# Substitutions in a minibinder against ribosomal RNA large subunit methyltransferase E

The starting design is a 65-residue, three-helix minibinder that lies against ribosomal RNA large subunit methyltransferase E through its first two helices and the neighbouring loops. All structures and binding outcomes here are computed predictions, not measurements.

Target sequence: MTTPPRGPDGRPLKVRVKKSRGRTTSSQKWLQRQLNDPYVARAKREGWRSRAAFKLIEMDEKARLLKRGMRIVDLGAAPGGWSQVAAKKIGLEEGLGKIVAIDLLEIEPIPGVAFAQMDFLAPDAPERLIAMLGGQADLVMSDMAANATGHKKTDHLRIVGLVELAVEFARQVLAPGGTFLAKVIQGGMEATLLADLKRDFTQVRHVKPAASRADSAELYVLATGFRGEADRAETDDAGTDGTGTAEAQAPRDQ

Starting binder: MKIPNQVKFLLEKDEAEQLFELFLKEDKEILVKNMIDSGFFTLDQIKELMELFFEREKKLKEENQ

Predicted complex (target, then binder):
Amino acid sequence: MTTPPRGPDGRPLKVRVKKSRGRTTSSQKWLQRQLNDPYVARAKREGWRSRAAFKLIEMDEKARLLKRGMRIVDLGAAPGGWSQVAAKKIGLEEGLGKIVAIDLLEIEPIPGVAFAQMDFLAPDAPERLIAMLGGQADLVMSDMAANATGHKKTDHLRIVGLVELAVEFARQVLAPGGTFLAKVIQGGMEATLLADLKRDFTQVRHVKPAASRADSAELYVLATGFRGEADRAETDDAGTDGTGTAEAQAPRDQ
Amino acid sequence: MKIPNQVKFLLEKDEAEQLFELFLKEDKEILVKNMIDSGFFTLDQIKELMELFFEREKKLKEENQ
């Protein structure tokens, strides 16, 4: 037993092809893809602010990024999907952990999340974030992209360096053993970034969550095991003593 | 591009850029009709997106001058 299909106004749809003039436009095709995107529908049903939430969910399932009581910084947080996922996993409603989040865009408040609408590239942004955080972080995560503005020649160098600035901030706030997670641009820049991160973290790898579109250049770098200031100071002392620099390095490396 | 708060739920930045490219290429009246007919956006969301897109188009024309 079937009911005739109905249009938005409730009338039965019978033969209505004349309205489209027989051809599907690029915008009709694009809109149909959005309507059929299972992550968009799932985000709505499950109460996530964006389908980007599933990228973090999937990475956490594989790498166990989020633990109860963690202290987290969310860079490029709007509309808040990653902060929502983190808040649930760390027990924020139970009074555990802390989340500090920033974006150029305002977000609807998330209970317990300390949010500031600010430009991460502003000179005082690290200081403001550190003040909001009030201690060390266990995770610094960034879904900011090098193409966030993609606008002017002079501005593209700043956007390209955005991930590098996020890393520098992470060095200032991460506790020993802490994690850095960031969106990156696929290409040669990845190799240089990887080498820089390996100096500060015990393990560094690339991750591409299933929720990322397969044809996207989007990739994430995951750096775990942040080396503390003591480890860096110990290495620097060995390198500056002279007797340790030449002899210790040469026999071990080659 | 700054995505309006009420549409950030539905669109990531790359998807908003794709829609802006369609805005540049298609007849604006046809695009708006298709957006309405799809039911993917509310009328308020469509209004904010079109305001954003017209402002951005104006800036692009100024830069290409």

Binder L11, Q18, L19 and L22 gather around target W30, while binder S38, F40 and F41 cover L31, Q34 and L35 of the same target helix. Binder E26 and N34 hydrogen-bond near that helix's start, and binder E12 forms salt bridges with target R51 and K55.

1. For L22I, the prediction is improved binding over the starting design, and the substitution is kept. Isoleucine in helix 1 meets target S26, S27 and W30 just as leucine does, and binder F40 gains contact with target L31. The branched side chain may fit better, but the contacts don't settle why.

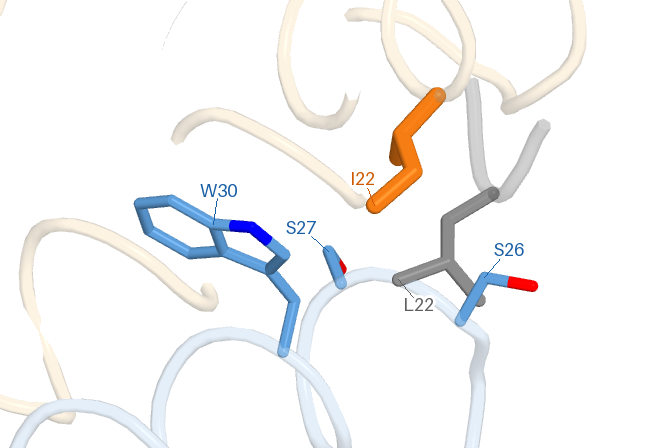
L22I beside target S26, S27 and W30, with the old side chain gray, the new one orange and target residues blue. Only one of the repeated predictions is pictured each time, with dashes for its possible hydrogen bonds; a bond that most other predictions lack is treated as absent in the text.

2. The I3L/N34M variant is predicted to bind far less strongly than the best design so far and is dropped. It cannot be placed reliably on the target. Binder I3 only grazes the surface, whereas N34 in helix 2 hydrogen-bonds to target T25 and S27. Methionine cannot replace those bonds, making it the likelier culprit.

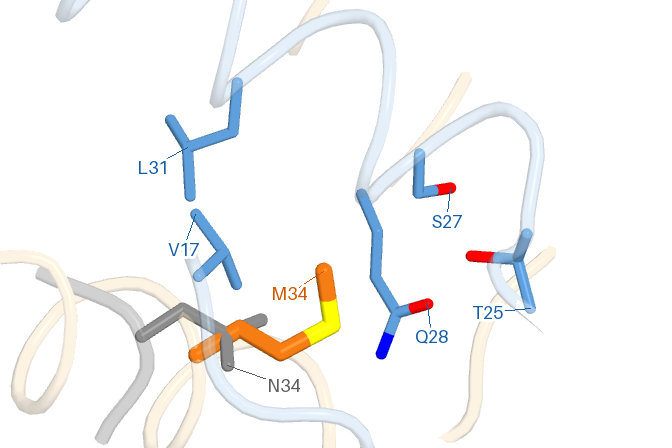
N34M with target V17, T25, S27, Q28 and L31.

3. Basically, Q6Y/Q18E pushes predicted binding upward, and both substitutions carry forward. In helix 1, Q18 hydrogen-bonds to target W30 and R33; glutamate instead rests against the tryptophan and forms a salt bridge with the arginine. That pairing plausibly helps, since binder Y6 finds no lasting contact, though the pose also shifts.

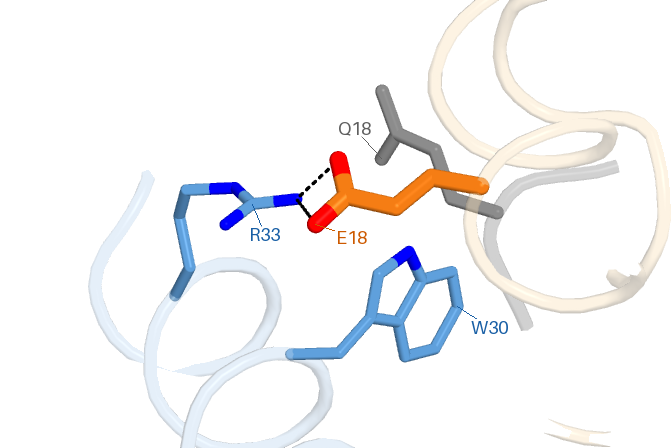
Q18E with target W30 and R33.

4. For D14Y/F40Y, predicted binding is greatly weakened relative to the best design so far, which stands. No convincing pose emerges. Binder D14 in helix 1 gives up the charge that pairs with target K183, and loop residue F40 acquires a hydroxyl in a largely hydrophobic patch of target W30, L31, Q34, L35 and V40. Either could be responsible.

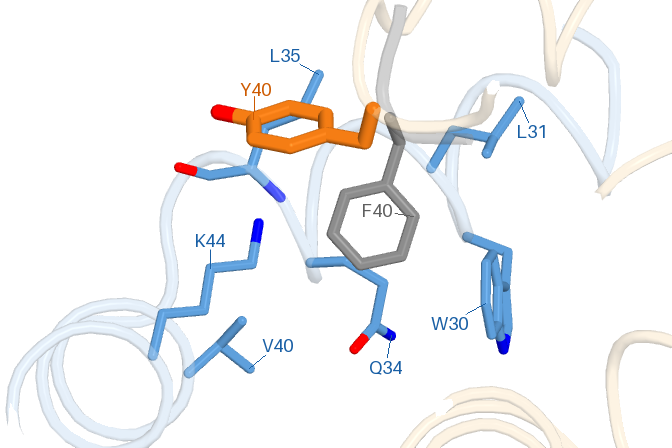
F40Y laid onto the earlier design's pose, with target W30, L31, Q34, L35, V40 and K44.

5. The D14R/F40Y variant is expected to bind far less strongly than the best design so far and is set aside. Again its placement is uncertain. Arginine would put a positive charge beside target K183, but with F40Y also present, the effects cannot be separated.

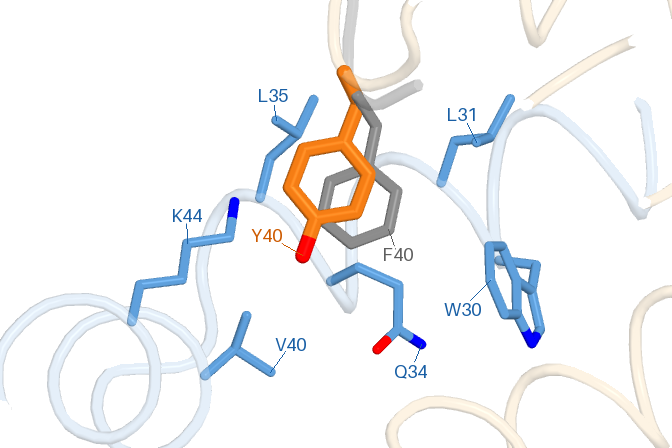
F40Y from D14R/F40Y, laid onto the earlier design's pose, with target W30, L31, Q34, L35, V40 and K44.

6. E17N/E48F moves predicted binding upward and becomes the best design so far. In helix 1, E17 hydrogen-bonds to the backbone of target A148; the shorter asparagine also engages that of A146. In helix 3, F48 merely brushes target L105, but binder R56 now reaches target N147, and binder E63 pairs with target R158. Either substitution could contribute.

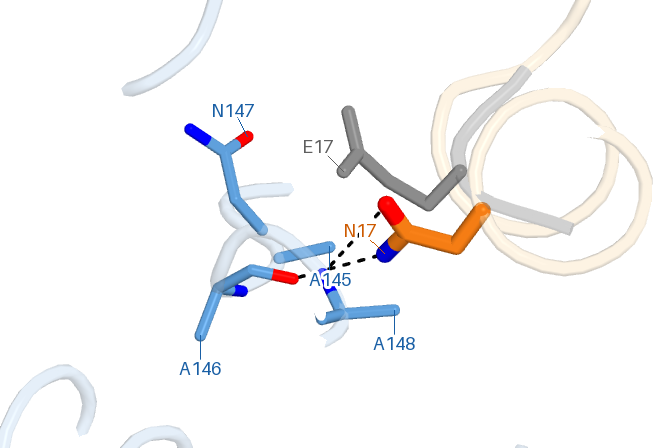
E17N with target A145, A146, N147 and A148.

7. For D14K, the prediction is much weaker binding, so aspartate stays. The salt bridge to target K183 disappears, lysine finds no stable partner, and binder K13 and E15 lose interactions too. This lone substitution suggests that the position suits an acid, despite nearby target E218.

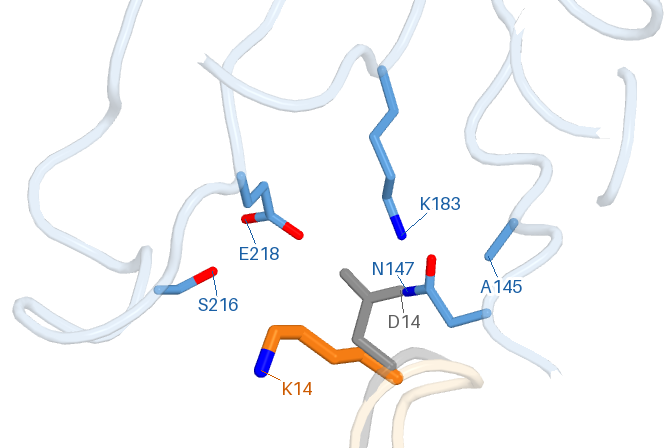
D14K with target A145, N147, K183, S216 and E218.

8. The E15D/R56E variant is predicted to bind about as strongly as the best design so far and is not adopted. Aspartate in helix 1 preserves glutamate's salt bridges to target R33 and R213, while binder position 56 loses its hydrogen bond to target N147. A new bridge from binder E12 to target R213 may compensate.

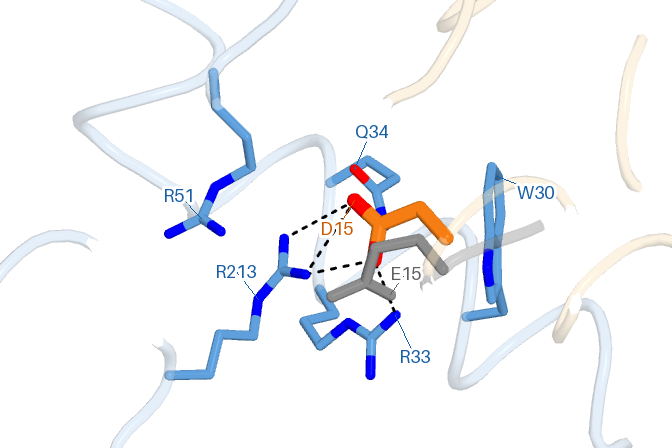
E15D with target W30, R33, Q34, R51 and R213.

9. E12W/M35A pushes predicted binding sharply downward and is dropped. Loop residue E12 pairs with target R51 and K55, whereas tryptophan only skims target P79. Position 35 in helix 2 hardly meets target L31 either way, so the lost salt bridges are the likelier cause, although alanine might also loosen the binder's core.

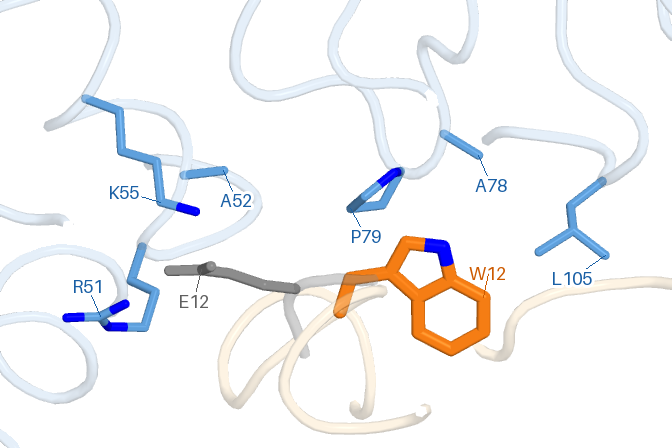
E12W with target R51, A52, K55, A78, P79 and L105.

10. For E15F/L60Y, modelled binding is greatly weakened, and neither substitution is kept. Phenylalanine lies against target W30 and Q34 but forfeits the bridges to R33 and R213, and binder E12 loses target R51. Tyrosine in helix 3 keeps leucine's contact with target T149 and adds H151. The extra packing apparently cannot replace the charge pairs.

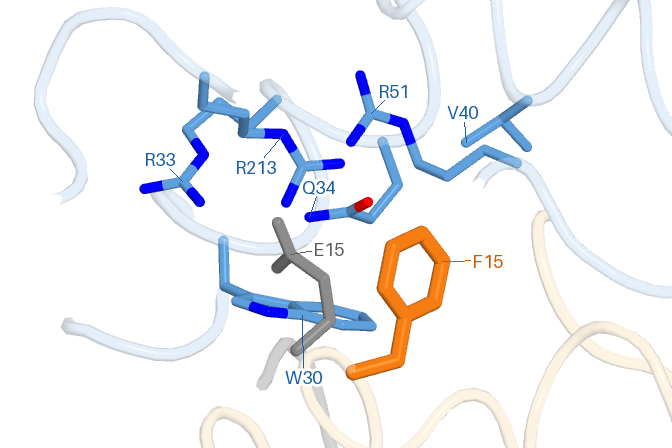
E15F with target W30, R33, Q34, V40, R51 and R213.

11. The N5Y/F41Y variant is predicted to bind less strongly than the best design so far, which stands. Tyrosine at loop position 5 makes fuller contact with target E108, but at loop position 41 it keeps target W30 and loses L31. A hydroxyl may sit poorly on that hydrophobic surface, though neither change is tested alone.

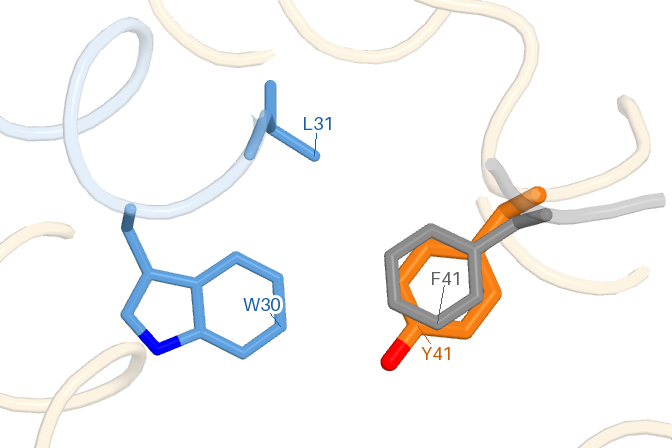
F41Y with target W30 and L31.

12. Basically, K13N sends predicted binding steeply downward, so lysine stays. From the start of helix 1, it lies along target G76 and A145, hydrogen-bonds to the A78 backbone and pairs with D103. Asparagine retains only A145, the pose shifts, and binder D14 loses its bridge to target K183. Both reach and charge probably matter.

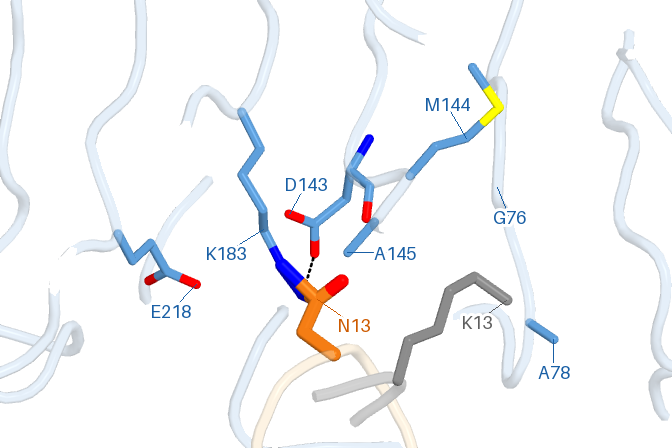
K13N with target G76, A78, D143, M144, A145, K183 and E218.

13. For L19I/L52T, the prediction is weakened binding, and the pair is discarded. Position 19 in helix 1 still contacts target W30, while position 52 in helix 3 loses a marginal touch on target L105. Binder R56 also loses its hydrogen bond to target N147. These small differences don't clearly explain the result.

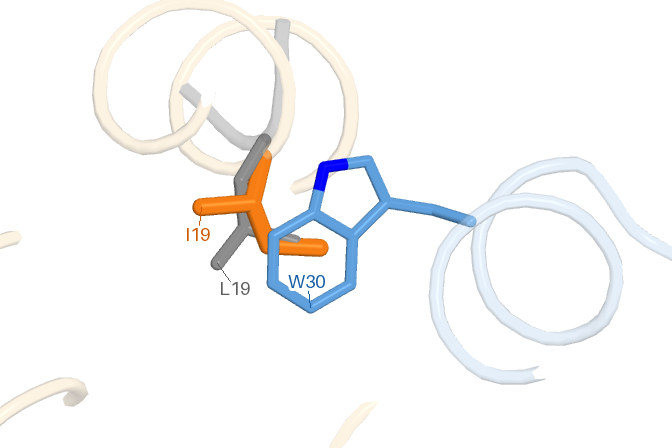
L19I with target W30.

14. The E18V variant is expected to bind less strongly than the best design so far, so glutamate remains. Valine still leans on target W30 but cannot pair with R33. With no other contacts changing, the salt bridge looks like the important difference.

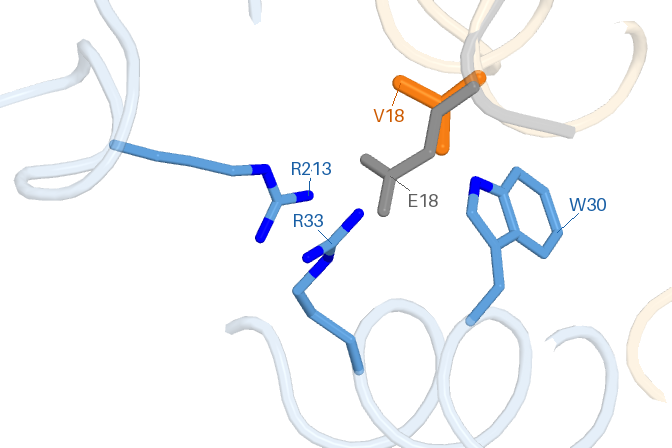
E18V with target W30, R33 and R213.

15. L31F/N34D moves predicted binding downward and is not kept. Locally, helix 2 gains contacts: phenylalanine settles against target S27, and aspartate keeps the hydrogen bonds to target T25 and S27 while adding Q28. Elsewhere, binder N17 and R56 lose hydrogen bonds to target A148 and N147, and binder F41 leaves target L31, which may outweigh those gains.

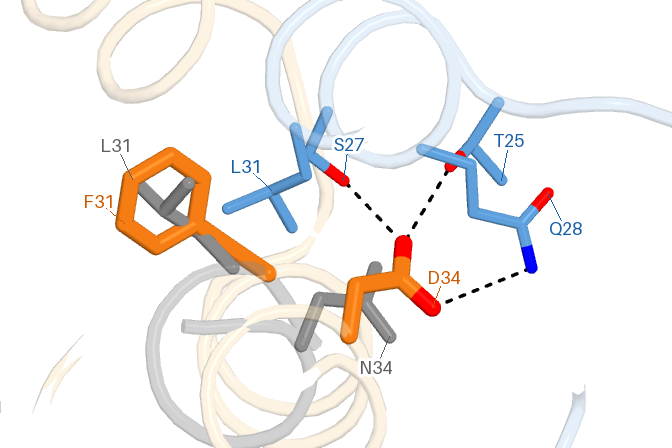
N34D and L31F with target T25, S27, Q28 and L31.

16. For Y6Q/L19Y, predicted binding is improved, making this the best design so far. Where L19 contacts only target W30, the larger tyrosine spans W30 and S27. Position 6 returns to glutamine and scarcely reaches target E108, while binder M1 gains target W48 and binder F9 gains target P79 and L105. The aromatic ring plausibly helps, but so might the rearranged N-terminal contacts.

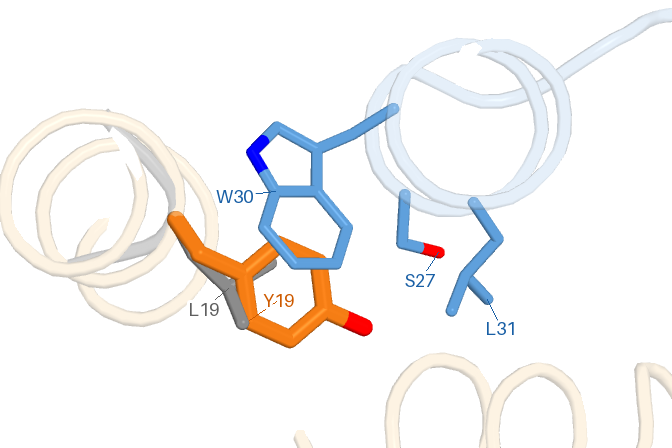
L19Y with target S27, W30 and L31.

17. The E15D/I30D variant is predicted to bind about as strongly as the best design so far, which is retained. Aspartate at 15 again preserves the bridges to target R33 and R213, suggesting that charge matters more than length. Position 30 in helix 2 gives up only a glancing contact with target T25.

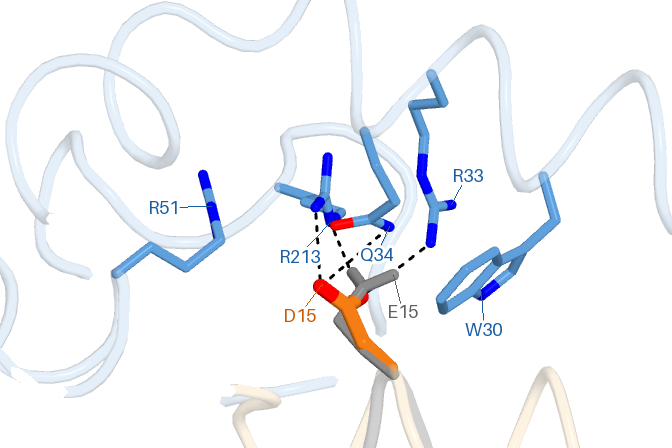
E15D from E15D/I30D, with target W30, R33, Q34, R51 and R213.

18. F9Q/Y19P pushes predicted binding far downward and is dropped. Loop position 9 trades hydrophobic packing against target P79 and L105 for contact with S50 and a hydrogen bond to the R49 backbone. Proline keeps target W30 but loses S27, and the pose shifts. Lost aromatic packing and proline's tendency to disrupt helices could both contribute.

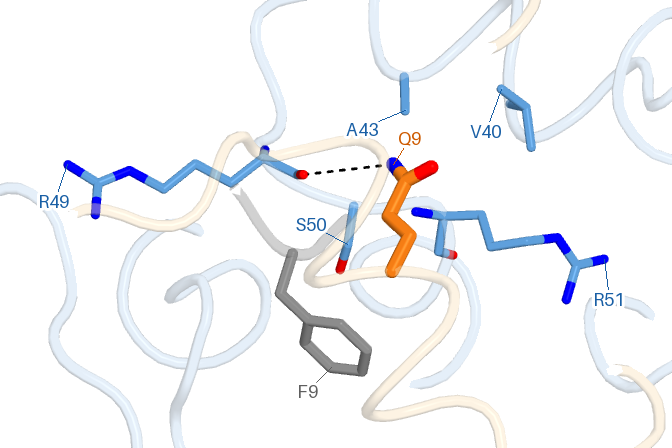
F9Q with the old binder laid onto the new pose, beside target V40, A43, R49, S50 and R51.

The best design overall is variant 16, which carries E17N/Q18E/L19Y/I22 in helix 1 and F48 in helix 3, the last two from L22I and E48F. It is predicted to bind far better than the start, with a confidently modelled interface.

Final binder: MKIPNQVKFLLEKDEANEYFEIFLKEDKEILVKNMIDSGFFTLDQIKFLMELFFEREKKLKEENQ

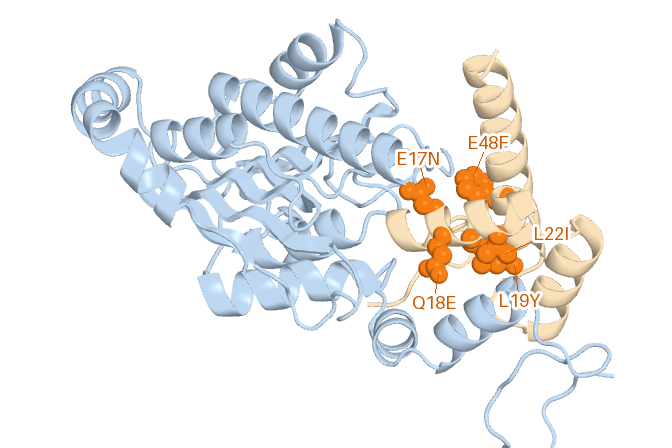
The final complex, with the target pale blue, the binder pale orange and side chains that differ from the start as orange spheres.

The predictions favor a binder that covers target W30 and L31 with hydrophobic and aromatic side chains: isoleucine at 22, tyrosine at 19 and phenylalanines at 40 and 41, though only isoleucine is tested alone. Around this patch they favor matched charges: binder E12 against target R51 and K55, K13 against D103, D14 against K183, either acid at 15 against R33 and R213, and E18 against R33. Binder N17 and N34 supply hydrogen bonds, and binder F9 covers target P79 and L105. The predictions argue against removing or reversing those charges and, less certainly because the substitutions come in pairs, against tyrosine at 40 or 41, proline at 19, glutamine at 9, and methionine or aspartate at 34.